Side-chain swaps in a nanobody against a DUF427 domain-containing protein

The target was a DUF427 domain-containing protein with this sequence: MLDPRTFPRPPALQQIKKTILIKFPGPNGQTIASTDRAYWVLETYHPPTYYLPPASIKLNLTSTPRRTFCEWKGVANYFTFNTPSGEAVDSRAWTYNEPTPAFADIKGYVSFYADPRWECYVDGELVEPQPGDFYGGWMTSDIVRKSVKGAPGTRGW

The starting nanobody had this sequence: EVQLLESGGGEVQPGGSLRLSCAASGFTFSSYAMSWYRQAPGKQREWVSTISIDGYTFYAESVKGRFTISRDNAKNTLYLQMSSLRAEDTAVYYCARYNDGKYDLDGLSKTVWGQGTLVTVKP

Here is the predicted structure of the unmutated complex.
Amino acid sequence: MLDPRTFPRPPALQQIKKTILIKFPGPNGQTIASTDRAYWVLETYHPPTYYLPPASIKLNLTSTPRRTFCEWKGVANYFTFNTPSGEAVDSRAWTYNEPTPAFADIKGYVSFYADPRWECYVDGELVEPQPGDFYGGWMTSDIVRKSVKGAPGTRGW
Amino acid sequence: EVQLLESGGGEVQPGGSLRLSCAASGFTFSSYAMSWYRQAPGKQREWVSTISIDGYTFYAESVKGRFTISRDNAKNTLYLQMSSLRAEDTAVYYCARYNDGKYDLDGLSKTVWGQGTLVTVKP
């Protein structure tokens, strides 16, 4: 079991050998990304966030004006893309174009929220979104759910 | 009580320079990332620059190479050195403190704003 209470602050960055697949729903759903060269970020009270090599991304991602700041990683830039039905998806994927030195290995890597409009898999396990859509962490069955921010009453953690 | 007080604004010719200061009190200044924002007449408040706890600096593309953010933790003061000023830099400039964690640079997660200081670049 992975327990996010024990994850470090400052966050840890690690390359992982897990197989990551993101695809649109259904057996013939278009692949969004596939890799076994992802990194994950482990931070206290968050499930892992996964960062995928840009070469593994099979969609055209267009920059949006939305930006967020992480005191550890720097400025995140967000993307838009379209679903196969033509729905625009705004700000559900992000990157760090100029990360801090500790996170240099994920420069230009892309991370995705879990979302009902697509499927995220870690080693074949379908991912659930982090509660409250808080930090974009991916919930897998090996994660202690009570240790994760996003439920009511956890905002100050 | 957390307080941020900006100063150093004024009128300047195009190509000129100004240095803004933000005096902080009521919190442990060295433990927070700090930012400058600006708001031009009739426009939304926009992000200008951020300095992290560890001193890493980040800039909006429109000011990169012309503005320098810095901090003096011993004096609880945030600075913005502005150079090569242009008419489009005319705005009220605000100091902001971020909370821990992830912040929306475009306006959603700030807890404390200063009162602002006006910078006018004459046409």
């Amino acid at each position: 079991m992975l327990d996010p209470r024990t994850f470090p602050r400052p966050p840890a960055l690690q390359q992982i050998k897990k197989t990551i697949l993101i695809k649109f729903p259904g057996p013939n759903g278009q692949t969004i990304a596939s890799t076994d060269r992802a990194y994950w970020v482990l931070e206290t009270y968050h499930p892992p966030t996964y960062y995928l090599p840009p070469a593994s991304i099979k969609l055209n991602l267009t920059s949006t004006p939305r930006r967020t700041f992480c005191e550890w990683k720097g400025v995140a830039n967000y993307f838009t893309f379209n679903t196969p039905s033509g729905e625009a998806v705004d700000s559900r994927a992000w990157t760090y174009n100029e990360p801090t030195p500790a996170f240099a290995d994920i420069k230009g890597y892309v991370s995705f929220y879990a979302d009902p409009r697509w499927e995220c898999y870690v080693d074949g396990e379908l991912v659930e979104p982090q509660p409250g859509d808080f930090y974009g962490g991916w919930m897998t069955s090996d994660i202690v759910r009570k240790s994760v921010k996003g439920a009511p009453g956890t905002r100050g953690w | 009580e957390v307080q941020l007080l900006e100063s150093g604004g004024g009128e300047v010719q195009p190509g000129g320079s100004l240095r803004l200061s933000c005096a902080a009190s009521g919190f442990t200044f060295s433990s927070y990332a700090m930012s400058w924002y600006r708001q031009a007449p009739g426009k939304q408040r926009e992000w200008v620059s951020t300095i992290s706890i560890d001193g890493y600096t980040f800039y909006a593309e429109s000011v990169k190479g012309r503005f320098t953010i810095s901090r003096d933790n011993a004096k609880n003061t945030l600075y913005l050195q502005m150079s090569s000023l242009r008419a489009e830099d005319t705005a009220v400039y605000y100091c902001a403190r971020y909370n821990d964690g992830k912040y929306d640079l475009d306006g959603l997660s700030k807890t404390v704003w200063g009162q602002g200081t006006l910078v006018t670049v004459k046409p």

All structures and binding effects described here, however plausible, were computed rather than measured.

The first variant, Gly101→Leu in the binder's CDR3 loop (numbering runs sequentially along each chain), was predicted to boost binding. Glycine had only grazed the target, whereas leucine lay against target Glu71 and Trp72 and shared a backbone-to-backbone hydrogen bond with Glu71. Binder Ile53 also gained contact with Glu71, and binder Asp54 came close to that like-charged residue. Meanwhile, binder Tyr98 and Lys102 lost their packing with target Phe69 and Thr68, respectively. Leucine probably helped by adding nonpolar surface and steadying a flexible loop. This variant became the parent sequence, the basis for further swaps.

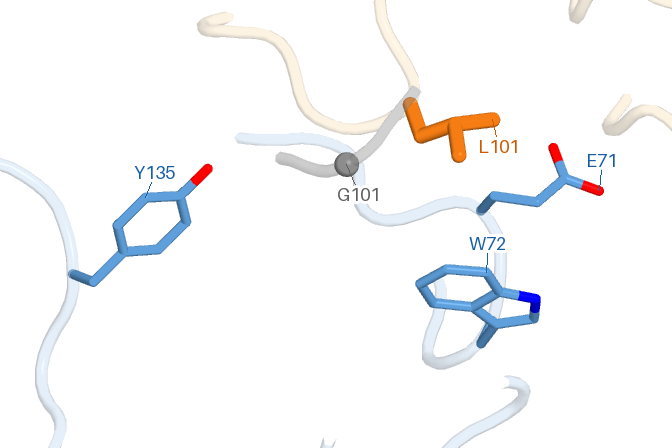
Gly101→Leu is shown near target Glu71 and Trp72, with the old side chain gray, the new one orange and target residues blue. Each close-up shows one of several predicted models, with close polar atoms joined by dashes; the text counts only contacts that most of the models share.

Ser52→Tyr, in the binder's CDR2 loop, ranked far lower than the parent sequence. Serine had lightly brushed target Phe69 and Glu71, but with tyrosine the nanobody could not be placed reliably. A bulky ring may not have fitted there, and serine was kept.

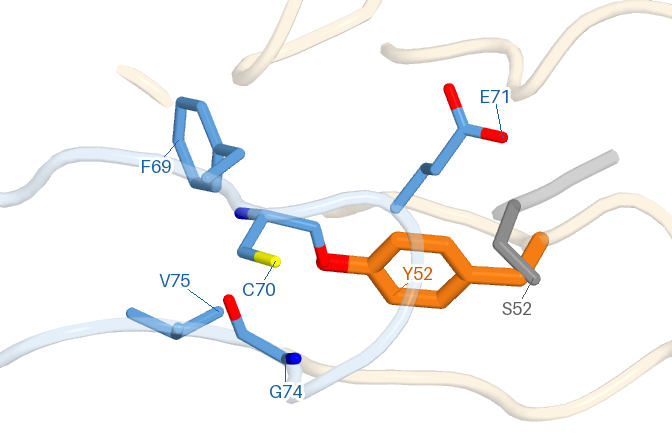
Ser52→Tyr is shown with target Phe69, Glu71 and Val75.

Ser52→Asp came out far behind in the prediction. Serine's light contacts again gave way to an uncertain binding position. Aspartate is much smaller than tyrosine, but it is still larger than serine and would have brought a negative charge near target Glu71. Either feature could have hurt, and the swap was dropped.

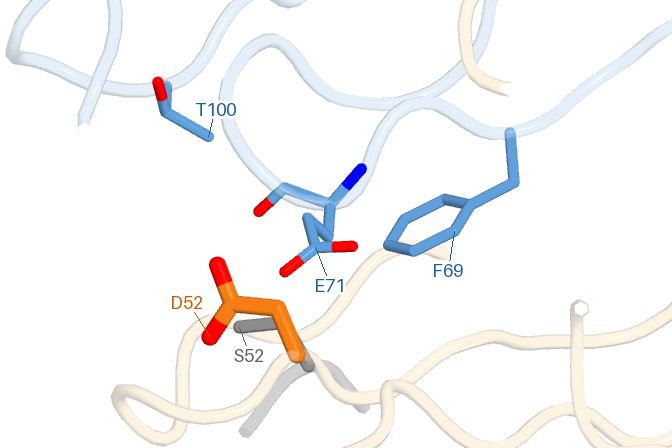
Ser52→Asp is shown with target Phe69, Glu71 and Thr100.

Together, the CDR3 swaps Asp104→Arg and Asp106→Tyr were predicted to diminish binding greatly. In the parent sequence, binder Asp104 and Asp106 formed salt bridges with target Arg66 and Arg67, respectively. The variant yielded no trustworthy complex and was discarded. An arginine facing target Arg66 could have been repelled, or tyrosine could have fitted poorly beside Arg67, but the paired swap could not separate these possibilities.

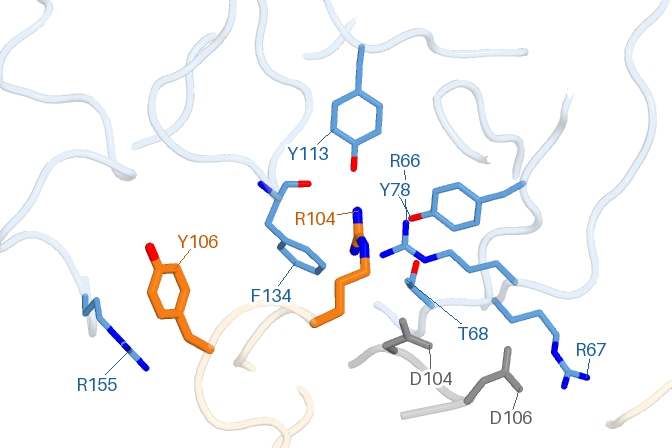
Asp104→Arg and Asp106→Tyr are overlaid on the parent's pose near target Arg66, Arg67 and Thr68.

With Phe58→Ser in CDR2, the design ranked far lower. The binder's phenylalanine had covered target Phe69, Gly74 and Val75, a nonpolar patch on two strands. No dependable arrangement emerged with serine, which was probably too small and polar to cover that surface. Phenylalanine stayed.

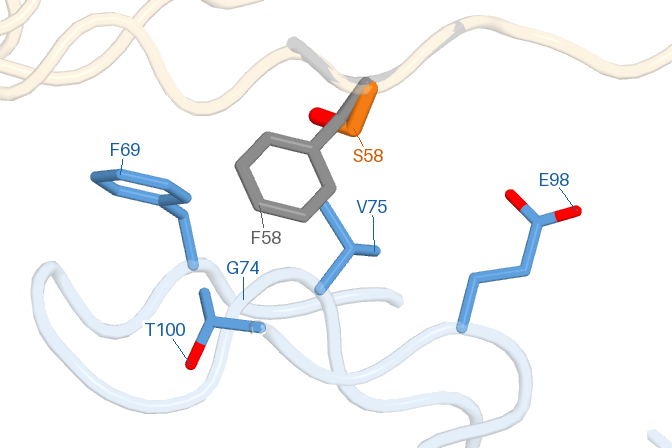
Phe58→Ser is overlaid on the parent's pose near target Phe69, Gly74 and Val75.

The CDR2 swap Ser52→Asn was predicted to diminish binding sharply. Serine had sat at the edge of target Phe69 and Glu71, while the asparagine variant found no convincing placement and was set aside. Asparagine resembles aspartate in size but is neutral, so charge alone could not account for the results here. Limited room was the simpler inference.

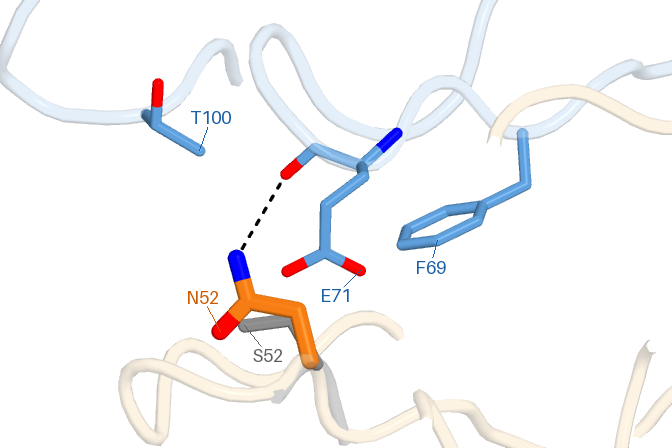
Ser52→Asn is shown with target Phe69, Glu71 and Thr100.

Tyr103→Leu, in CDR3, came out far behind the parent sequence. Binder Tyr103 had rested against target Phe69, with a hydrogen bond joining their backbones. The leucine complex was too uncertain to interpret, and tyrosine was retained. Because leucine offers the same backbone groups, the loss suggested that the broad aromatic side chain mattered.

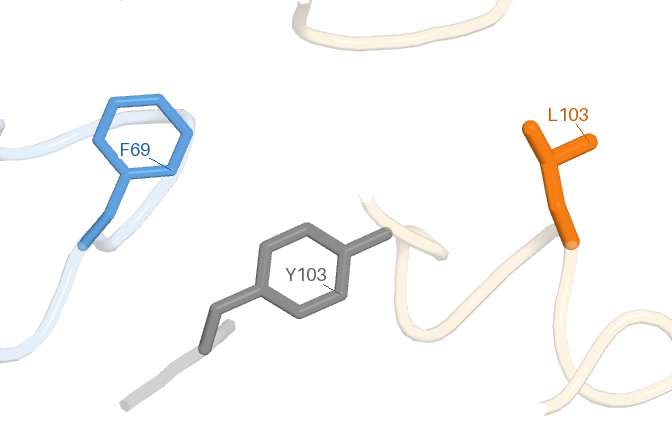
Tyr103→Leu is overlaid on the parent's pose beside target Phe69.

A variant combining Ser52→Asn in CDR2 with Lys102→Phe in CDR3 ranked far lower. Binder Lys102 had leaned on target Tyr135, and Ser52 had skimmed target Phe69 and Glu71, but no new contacts could be reliably assigned. Ser52→Asn had produced a large drop by itself, so this result said little about phenylalanine. Neither swap was kept.

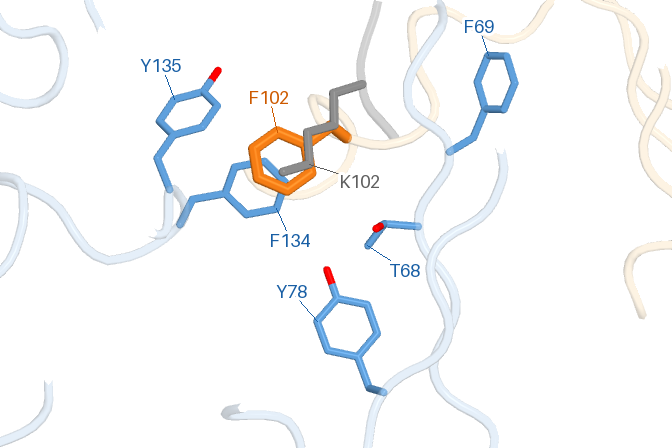
Lys102→Phe is overlaid on the parent's pose near target Thr68, Tyr78 and Tyr135.

Asp54→Ala, in CDR2, came out ahead in the prediction. Both residues made a backbone hydrogen bond to target Glu71, but aspartate had also held a negative charge close to that glutamate. Alanine presumably relieved the repulsion while preserving the bond, an example of gaining by taking something away. The swap joined Leu101 in the parent sequence.

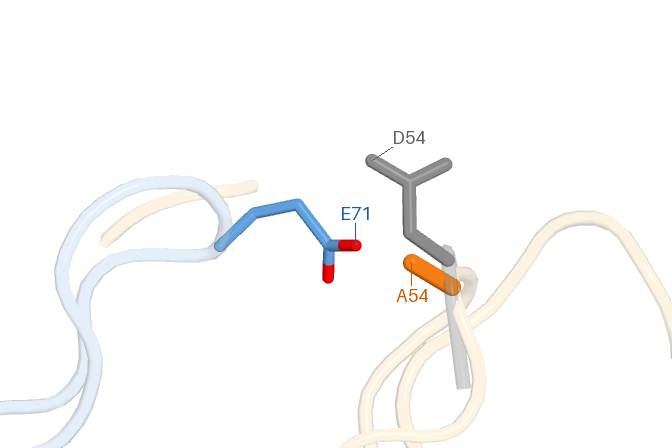
Asp54→Ala is shown beside target Glu71.

Pairing Ser52→Asn with Tyr103→Phe was predicted to diminish binding greatly. Binder Phe103 preserved tyrosine's packing and backbone bond with target Phe69. Binder Ser52 had by now settled against Phe69 too, whereas Asn52 lay against target Glu71 and hydrogen-bonded to its backbone. Elsewhere, binder Ala33 lost contact with Phe69, and binder Phe58 gained contact with target Thr100. Asparagine was the likelier cause, given its earlier result, although a cost from losing the tyrosine hydroxyl could not be excluded. The parent sequence stood.

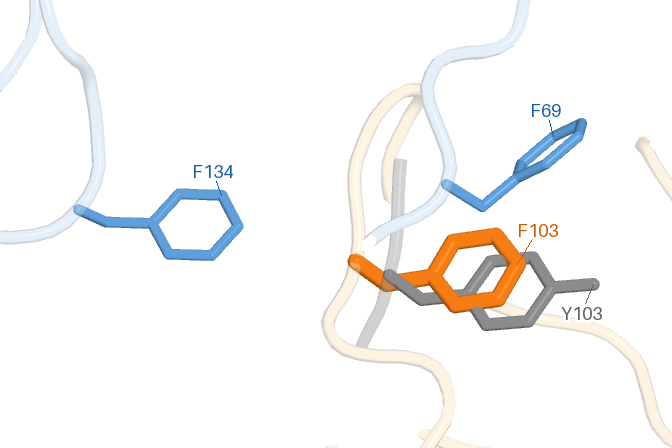
Tyr103→Phe is shown with target Phe69 and Phe134.

Thr57→Ala in CDR2, made with Gly107→Asp in CDR3, ranked higher. Neither binder position touched the target consistently before or after, so the contacts did not explain the gain. Neither swap could be credited alone, and both were carried forward.

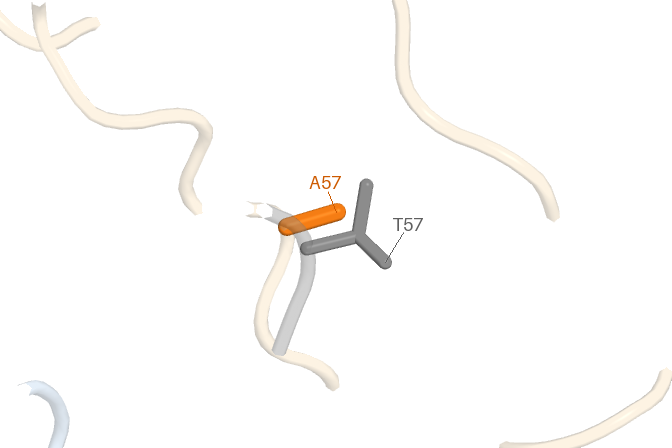
Thr57→Ala is shown with no target residue close enough to draw.

The CDR3 pair Asp100→Glu and Thr111→Ala was predicted to boost binding. Binder Asp100 had made no lasting contact, while Glu100 formed a salt bridge with target Arg155. Binder position 111 had no steady partner in either form, and binder Lys102 lost its packing with target Tyr135. Glutamate's extra methylene group plausibly brought the charge within reach, although no variant isolated that effect. Both swaps entered the parent sequence.

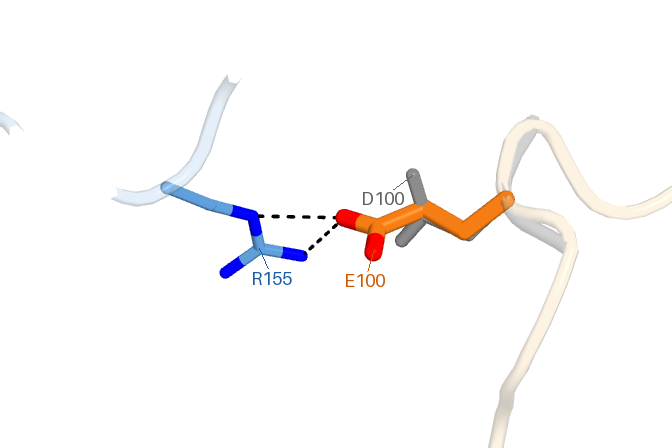
Asp100→Glu is shown beside target Arg155.

Ile53→Arg in CDR2 with Asp106→Asn in CDR3 left the ranking about the same. Binder Arg53 kept isoleucine's packing and backbone hydrogen bond with target Glu71 and added a salt bridge to it. At binder position 106, the salt bridge with target Arg67 gave way to a hydrogen bond to that residue's backbone. The effects might have cancelled, or both might have been small. The pair was not adopted.

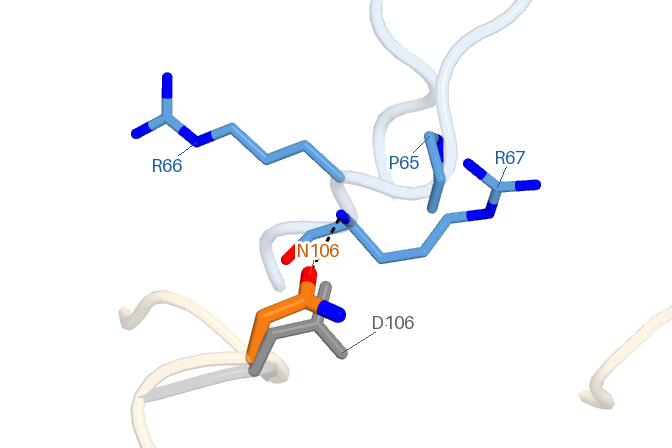
Asp106→Asn is shown with target Pro65, Arg66 and Arg67.

Asp104→Thr, in CDR3, came out roughly level with the parent sequence. Aspartate had formed a salt bridge with target Arg66 and rested on Thr68, while threonine made only glancing contact with that strand. The bridge therefore seemed dispensable, perhaps because water competes well for charged groups. Its loss alone was thus unlikely to explain the earlier drop with Asp104→Arg and Asp106→Tyr. Aspartate remained.

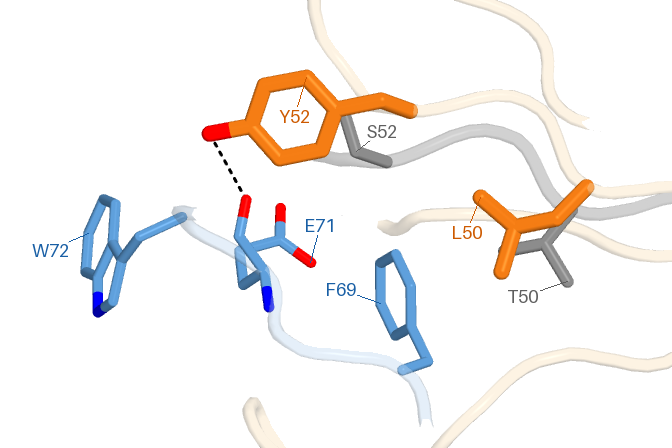
Ser52→Tyr and Thr50→Leu are shown with target Phe69, Glu71 and Trp72.

Between those last two variants came Thr50→Leu with Ser52→Tyr, both in CDR2, which ranked far lower than the same parent sequence. Both small binder residues had nestled against target Phe69, and their larger replacements left no credible complex. Crowding was a reasonable explanation, but Ser52→Tyr had already caused a large drop alone, so leucine's effect remained unknown. Like the Asp104→Thr swap that followed it, the pair was left out.

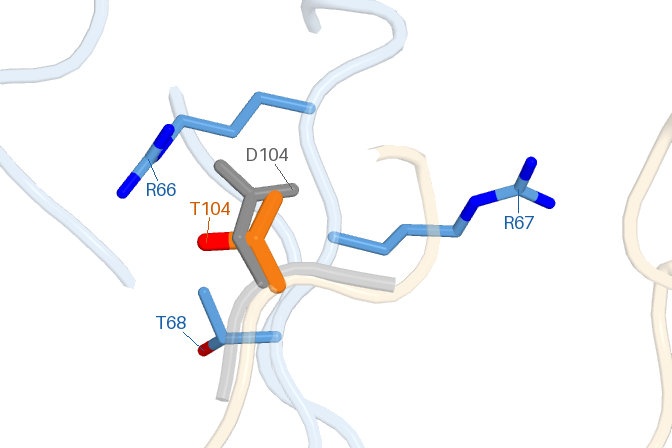
Asp104→Thr is shown with target Arg66, Arg67 and Thr68.

The CDR2 swaps Thr50→Asn and Phe58→Lys together came out behind in the prediction. Binder Asn50 kept threonine's contact with target Phe69. Binder Lys58 still touched target Val75 and added a hydrogen bond to the backbone of target Glu98, but it no longer covered Phe69 or Gly74. Lysine's slender chain may have replaced the ring only partly, though asparagine could also have contributed. Both were dropped.

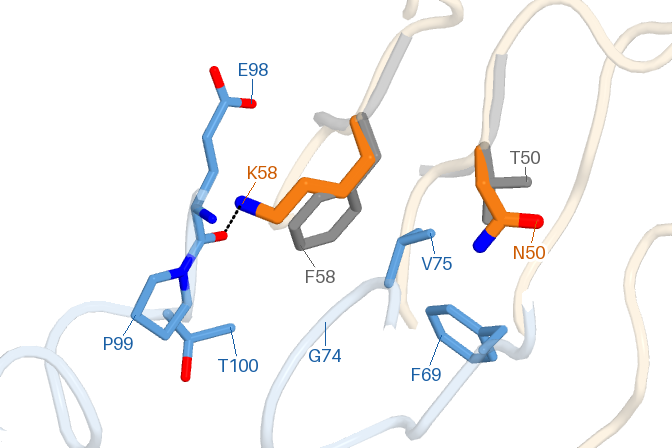
Phe58→Lys and Thr50→Asn are shown with target Phe69, Gly74, Val75 and Glu98.

On its own, Ile53→Arg left predicted binding about unchanged. The binder's arginine again preserved isoleucine's contacts with target Glu71 and added a salt bridge, with no evident benefit. This suggested that its earlier companion, Asp106→Asn, had also been roughly neutral. Isoleucine was kept.

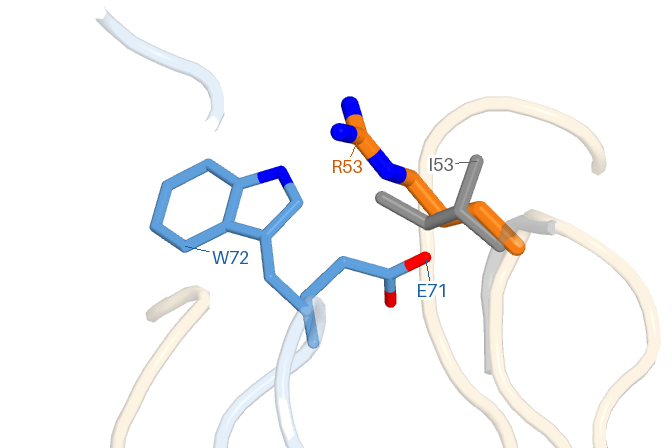
Ile53→Arg is shown with target Glu71 and Trp72.

The best design overall carried Asp54→Ala, Thr57→Ala, Asp100→Glu, Gly101→Leu, Gly107→Asp and Thr111→Ala. It ranked far higher than the start, and its interface was predicted with confidence.

Its sequence was: EVQLLESGGGEVQPGGSLRLSCAASGFTFSSYAMSWYRQAPGKQREWVSTISIAGYAFYAESVKGRFTISRDNAKNTLYLQMSSLRAEDTAVYYCARYNELKYDLDDLSKAVWGQGTLVTVKP

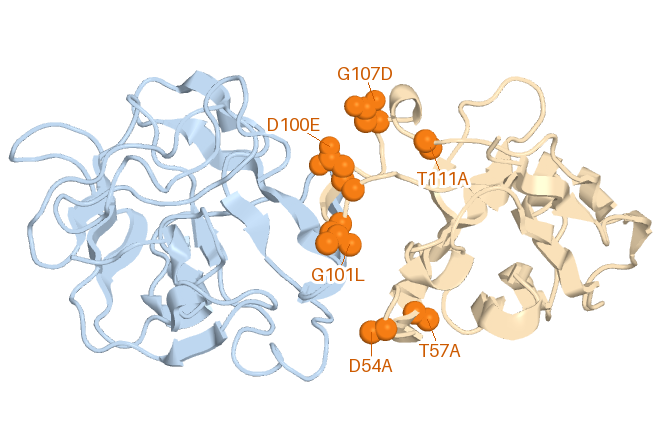
The whole final complex is shown with the target pale blue, the binder pale orange and the side chains that differ from the start as orange spheres.

The predictions favored a binder that surrounded target Phe69 and the neighboring nonpolar surface. Binder Ala33, Thr50, Ser52, Phe58, Tyr103 and Leu105 all met that ring, with aromatic side chains preferred at 58 and 103 and a small serine at 52. Binder Leu101, Tyr103 and Leu105 also bonded backbone to backbone with target Glu71, Phe69 and Arg67, and leucine was preferred to glycine at 101. Binder Trp47, Tyr56 and Lys64 supplied further contacts but were never varied.

Among charged contacts, the predictions favored a neutral residue at binder position 54, near target Glu71, and, as part of a pair of swaps, a glutamate at 100 that reached target Arg155. Individual salt bridges from binder positions 53, 104 and 106 appeared to matter little. The changes to avoid were enlarging Ser52, removing the ring at 58 or 103, and combining arginine at 104 with tyrosine at 106 opposite the target's Arg66 and Arg67.